Researcher: The target is a spore coat protein from Bacillota, possibly a single domain of it: MNLSTKEVNYLKDHLSWELAAAKKCYNHGQQCQDQKLSQLLDDIGRMHQENFVDILNYVNQKAKEV

The starting binder is an antibody Fv: VH: QVQLQESGPGLVKPSETLSLTCTVSGGSVSSDRYWWGWIRQPPGKGLEWIGSIIGGVFTLYNPSLKSRVTISVDTSKNQFSLKMNSMTAADTAVYYCARFDGIDIDGWQQLLPEYIQYWGQGTLVTVSS VL: QSALTQPPSVSGAPGQRVAISCTGSSANIGAGNYVHWYQQLPRTAPKLLIYGNSQRPSGVPDRFSGSQSGTSASLVITGLQPEDEADYFCQSWDDSLDATVFGTGTKVTVL

Computed backbone of the complex, before any changes:
């Protein structure tokens, strides 16, 4: 079952947003002096990256199901 | 370890499409952990990122080139490719394929296309009438 | 107009210290984006020299070091050797351009 053009566009937008969020969390975490805040931002960044990977793998698997 | 080799024509006429292929050994082009991309260098000049692909499906492109660039993957041949439309003399450059890695923090690899760990040898593409 | 500016050239005698600046902005280095460095020997592909501001890959001599402060970064070569004569490029992501960008390049000459 193939994804529609609209669904593909939604997923591209979501992938872009998750990647950007992960990047900001990692970068801001490195700039923080508060170690607890730094660790929290790193943890949040990892969550965004896992979302990115999950969506990426879903799209890839739907392409193979043709 | 990982090796990258560019292939394609060294001469392209103005307004035509450049098509380059990078053959990867020692890694998978469909990996969800590494970005596979293209960089170019005009003779005697600096480096310009063209674009990168991850998981065989998601691309980031240099916005200055995005309108005329397509990067794709052929999983069966373990290759990724660059197509660049509407070539001009300004596009004359050495073209490198590359693997981009993310920063590793405490054994956990961040998935951002940060630095280029492996470079191809480069292939000169000349755009000449 | 490059987002990352480097001096066109620096030089030093063997054994000396040279430093290469990479001047960025609040959109790249100043946004907390990492700086990476590459060495390009004549007629060869670039080679990773420093990543993540200051990390040295295996096989890169410890006389190469990197640092970052504010909107700028620096690559330092101590104990300069003839084989260090090459072009050096910094690299960082630029949030305004939505692209990874390379510095203008610095030719290191060993006198």

Where does it sit?

Modeller: On a helical surface. VH CDR-H2 covers a largely nonpolar patch around the target's L15, F52 and L56, and CDR-H3 lies across L19, K23, Y26 and Q49. VL meets the polar K23, K24, N27 and Q30. Numbering is sequential along each chain, and residues without a VH or VL label are the target's. All structures and outcomes here are computed, not measured. Each variant is compared with the template, the best design up to that point.

Researcher: VH Q110, in CDR-H3, rests against Y26. What does Q110→F do?

Modeller: The modelled interface deteriorates. The variant has no reliable pose, so its contacts are unknown. Pairing a ring with a tyrosine sounds reasonable, but D42 and Q49 are also nearby, and may suit a flexible, polar side chain better.

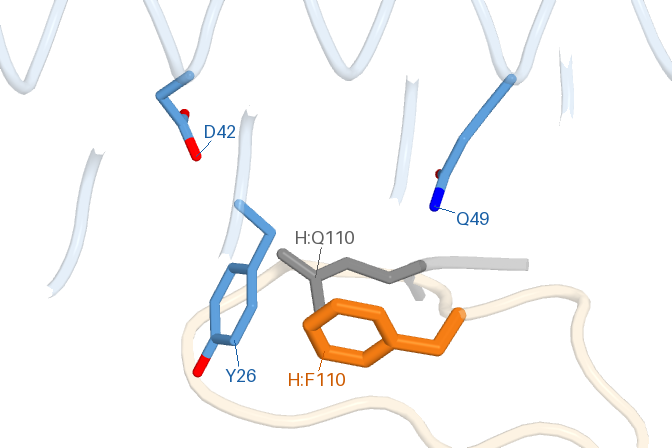
VH Q110→F near Y26, D42 and Q49, with the old side chain gray, the new one orange and target residues blue. Dashes in these pictures mark polar contacts in a single prediction; the description keeps to bonds found in a majority of the models.

Researcher: In CDR-H2, VH F58 lies against L15, S16 and F52. How does F58→T fare?

Modeller: It is expected to be a weaker binder, and its placement is uncertain. Threonine is probably too small to cover the surface that the ring spans.

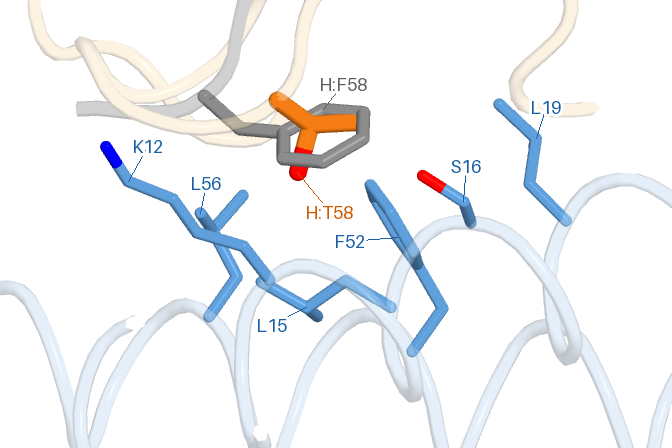
VH F58→T with K12, L15, S16, L19, F52 and L56.

Researcher: And VH F58→K, replacing that same ring with a long side chain?

Modeller: Predicted affinity decreases sharply, again without a dependable pose. Lysine would bring charge onto a greasy patch, close to the target's own K12. Both substitutions suggest a need for nonpolar bulk, so VH F58 stays.

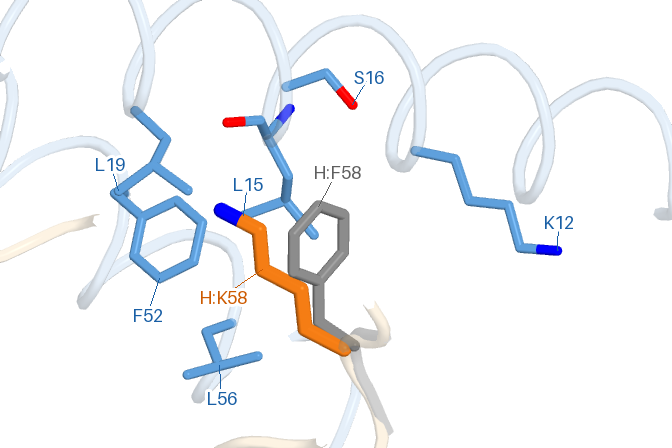
VH F58→K, laid onto the template's pose, with K12, L15, S16, L19, F52 and L56.

Researcher: VH L112, in CDR-H3, touches L19 and K23. What about L112→K?

Modeller: The modelled interface deteriorates badly. No trustworthy arrangement emerges, but repulsion between the new lysine and K23 is a plausible cause.

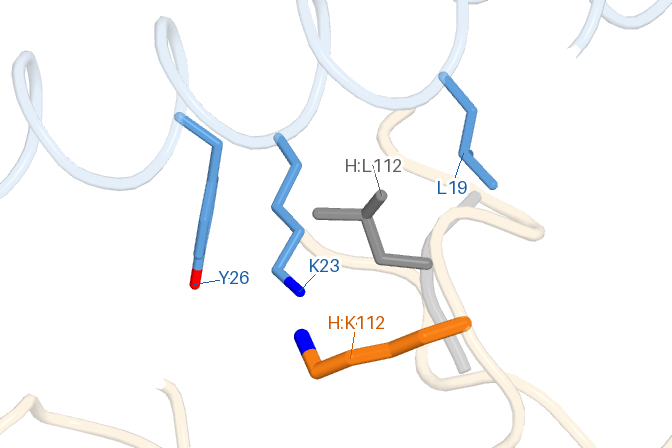
VH L112→K with L19, K23 and Y26.

Researcher: VH L60, in CDR-H2, only grazes L19. What happens with L60→I?

Modeller: Predicted affinity decreases, and the pose is uncertain. So marginal a contact doesn't explain that. Isoleucine branches closer to the backbone and might disturb the local fold, but this is a guess.

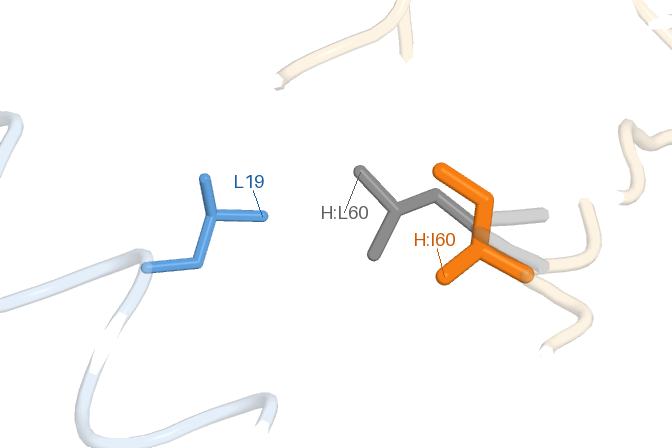
VH L60→I beside L19.

Researcher: In CDR-H1, VH D32 hydrogen-bonds to N57. What is the effect of D32→T?

Modeller: The variant is expected to be a stronger binder and becomes the template. VH T32 gives up that bond and settles against L56. Elsewhere, VH L60 now packs against L19, while VH W108 gains contact with E50 and trades its packing on Y26 for a hydrogen bond. An uncharged side chain probably suits the edge of the nonpolar patch better than a carboxylate.

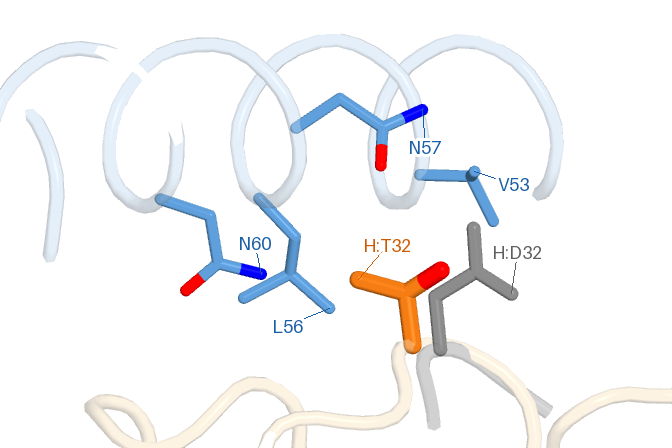
VH D32→T with V53, L56, N57 and N60.

Researcher: VH L111, in CDR-H3, contacts Q49 and F52, and its backbone hydrogen-bonds to Q49. How does L111→E compare?

Modeller: The modelled interface deteriorates. Glutamate still touches Q49 and F52 and reaches V53, but the backbone bond is gone. VH W108 loses its bond to Y26 and its contact with E50, leaning on Y26 and D42 instead, and VH W35 leaves L19. A new backbone bond from VH G107 to R46 doesn't make up for it. Charge beside F52 and V53 likely unsettles the loop.

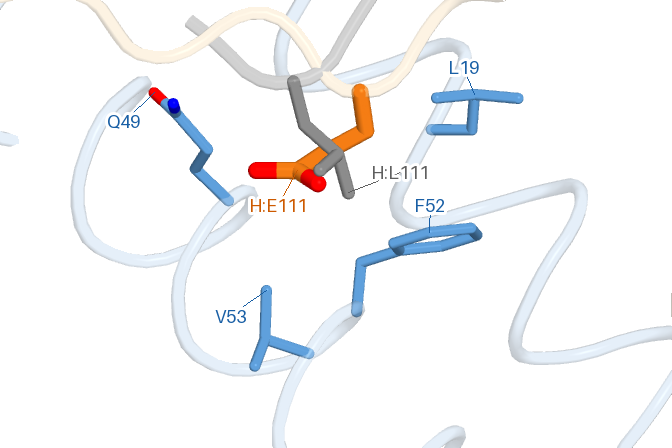
VH L111→E with L19, Q49, F52 and V53.

Researcher: In this template, VH L112 touches Y26 as well as L19 and K23. What does L112→V give?

Modeller: Predicted affinity is about the same, so the template stands. Valine keeps K23 and Y26 but falls short of L19, and VL D95 loses its salt bridge to K23. The position appears to tolerate a smaller side chain.

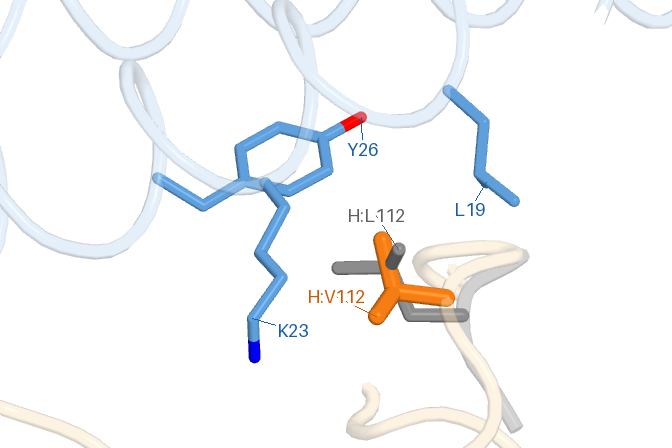
VH L112→V with L19, K23 and Y26.

Researcher: VH T32 sits against L56. What about T32→M?

Modeller: The modelled interface is essentially no better or worse, and threonine stays. Methionine keeps L56 and extends to N57 and N60. Touching those polar residues seems to add little once an uncharged side chain covers L56.

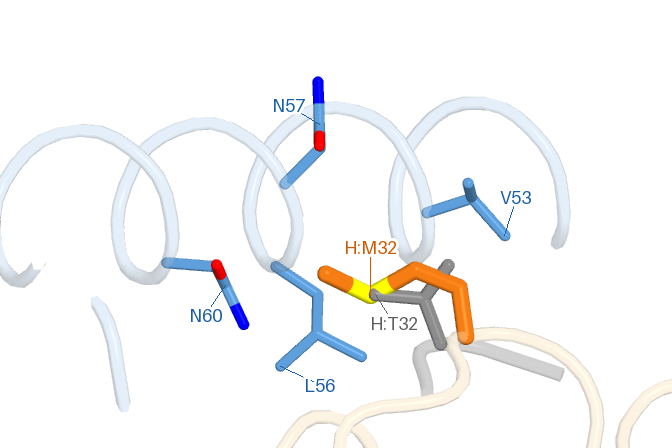
VH T32→M with V53, L56, N57 and N60.

Researcher: VH Q109, in CDR-H3, bonds to Q49 through its backbone. How does Q109→P turn out?

Modeller: It is expected to be a weaker binder. Proline preserves that bond, yet VH W108 loses its hydrogen bond to Y26 and VH L111 its backbone bond to Q49. Proline restricts backbone geometry, and so may pull its neighbours out of position.

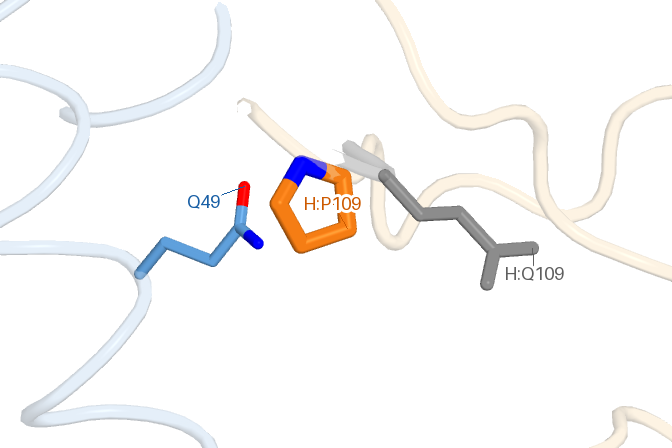
VH Q109→P beside Q49.

Researcher: Back at VH L112, against L19, K23 and Y26, what does L112→D do?

Modeller: Predicted affinity barely changes, and leucine is retained. Aspartate touches only K23, with no salt bridge evident. VL D95 switches its salt bridge from K23 to K24, VL N33 loses a hydrogen bond to K23, and VH L60 comes off L19. Negative charge near the lysine may offset the lost packing.

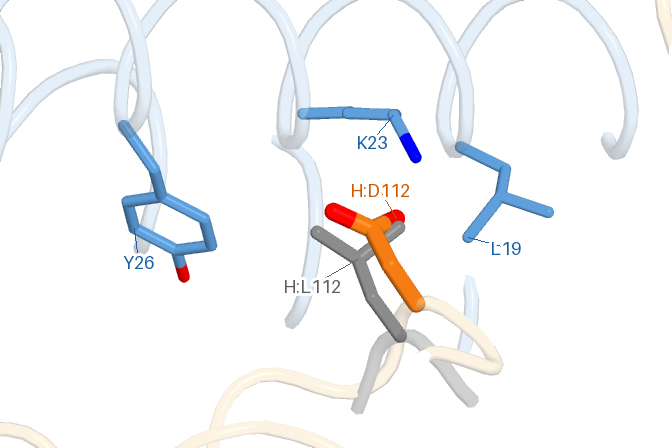
VH L112→D with L19, K23 and Y26.

Researcher: And VH L112→K at the same spot, now that the template carries VH T32?

Modeller: This is expected to be a much weaker binder, and it cannot be placed with confidence. Since valine and aspartate are both tolerated, losing leucine is unlikely to be the cause. Positive charge beside K23 is the better explanation.

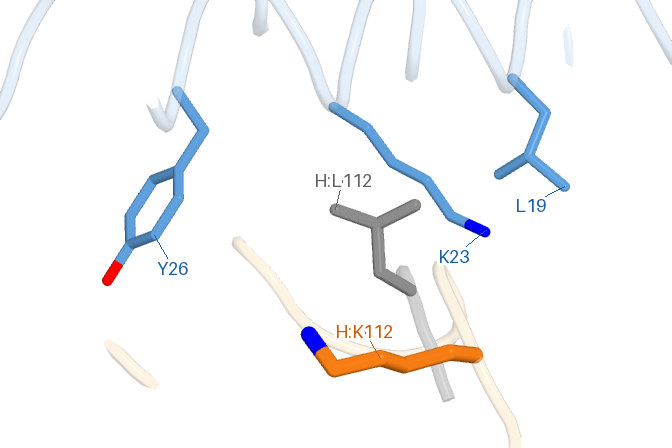
VH L112→K in the VH T32 template, with L19, K23 and Y26.

Researcher: VH Q110 still rests on Y26. What comes of Q110→R?

Modeller: Predicted affinity increases, and this variant is the new template. Arginine keeps the Y26 contact, hydrogen-bonds to Q30 and forms a salt bridge with D42, though VH L111 slips off F52. Its long stem can lie along the tyrosine while the charged tip reaches polar partners, which probably accounts for the gain.

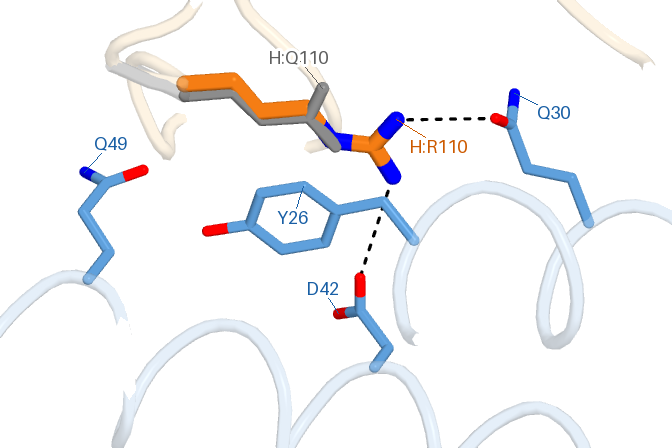
VH Q110→R with Y26, Q30, D42 and Q49.

Researcher: With VH R110 engaging Y26, Q30 and D42, what does R110→N do?

Modeller: The modelled interface deteriorates greatly. Asparagine loses those partners and only brushes L19 and F52, suggesting a shifted pose. VH T32 picks up N57 and N60, but VH W35 leaves L19, VH I54 leaves F52, and VH W108 no longer bonds to Y26. A short, neutral side chain presumably cannot anchor the loop as arginine does.

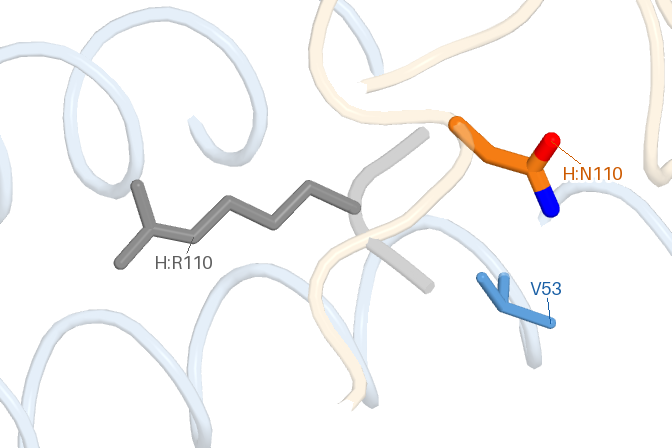
VH R110→N near V53, with the template laid onto the variant's pose.

Researcher: What about replacing that arginine, with the same partners, by VH R110→W?

Modeller: Predicted affinity decreases steeply. Tryptophan lies against K23 and Y26, with no link to Q30 or D42. VH T32 gains N57 and N60 and VH L111 regains F52, but VH I54 loses F52, and VH W108 loses E50 and its bond to Y26. As phenylalanine also suggests, aromatic bulk seems a poor substitute for polar reach here. The template keeps VH R110.

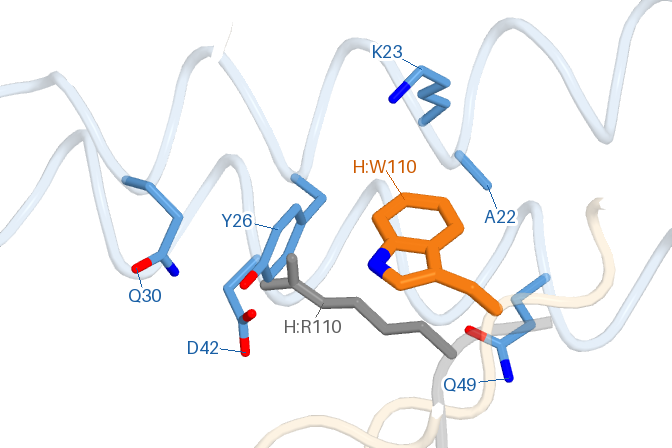
VH R110→W with A22, K23, Y26, Q30, D42 and Q49.

Researcher: VH L112 touches L19, K23 and Y26. How does L112→F fare?

Modeller: The modelled interface improves, and the mutation is kept. Phenylalanine packs against L19 and K23, though not Y26, and VH L111 returns to F52. The broad ring may cover L19 and the lysine's hydrocarbon stem more fully, without adding a repelling charge.

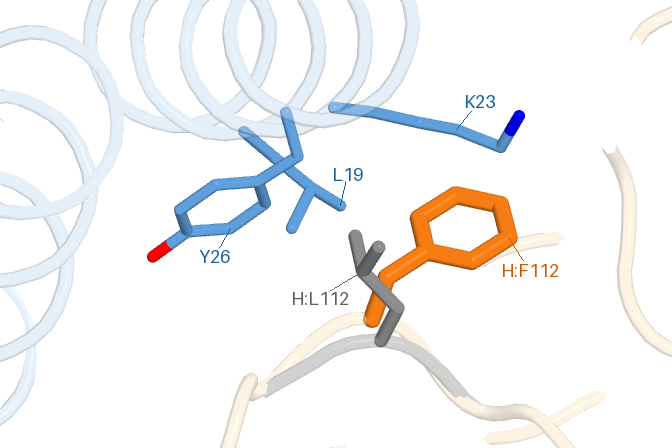
VH L112→F with L19, K23 and Y26.

Researcher: Which design is best overall?

Modeller: The one combining VH D32→T, Q110→R and L112→F. It has a confidently modelled interface and is expected to be a much stronger binder than the starting design: VH: QVQLQESGPGLVKPSETLSLTCTVSGGSVSSTRYWWGWIRQPPGKGLEWIGSIIGGVFTLYNPSLKSRVTISVDTSKNQFSLKMNSMTAADTAVYYCARFDGIDIDGWQRLFPEYIQYWGQGTLVTVSS VL: QSALTQPPSVSGAPGQRVAISCTGSSANIGAGNYVHWYQQLPRTAPKLLIYGNSQRPSGVPDRFSGSQSGTSASLVITGLQPEDEADYFCQSWDDSLDATVFGTGTKVTVL

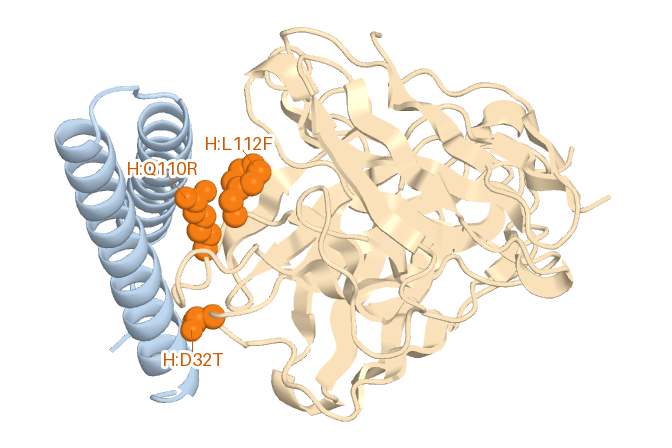
The final complex, with the target pale blue, the binder pale orange and side chains that differ from the start as orange spheres.

Researcher: So what does this target want from a binder?

Modeller: The predictions favor nonpolar cover over L15, L19, F52 and L56: a large ring at VH 58, leucine at VH 60 and VH 111, and an uncharged residue such as threonine or methionine at VH 32. In CDR-H3, they favor arginine at VH 110, spanning Y26, Q30 and D42, and phenylalanine at VH 112, over L19 and K23. The loop's backbone bonds to Q49 also look worth preserving. VH W35, I54, V57 and W108 contribute contacts, as do VL N33, Y34, W93 and D95 around K23, N27 and Q30, but none is varied here, so their preferences are unknown.

The predictions disfavor lysine at VH 112, lysine or threonine at VH 58, isoleucine at VH 60, glutamate at VH 111, proline at VH 109, and short or aromatic side chains at VH 110. Charge has to match its surroundings: a positive group is favored within reach of D42, and best avoided beside K23.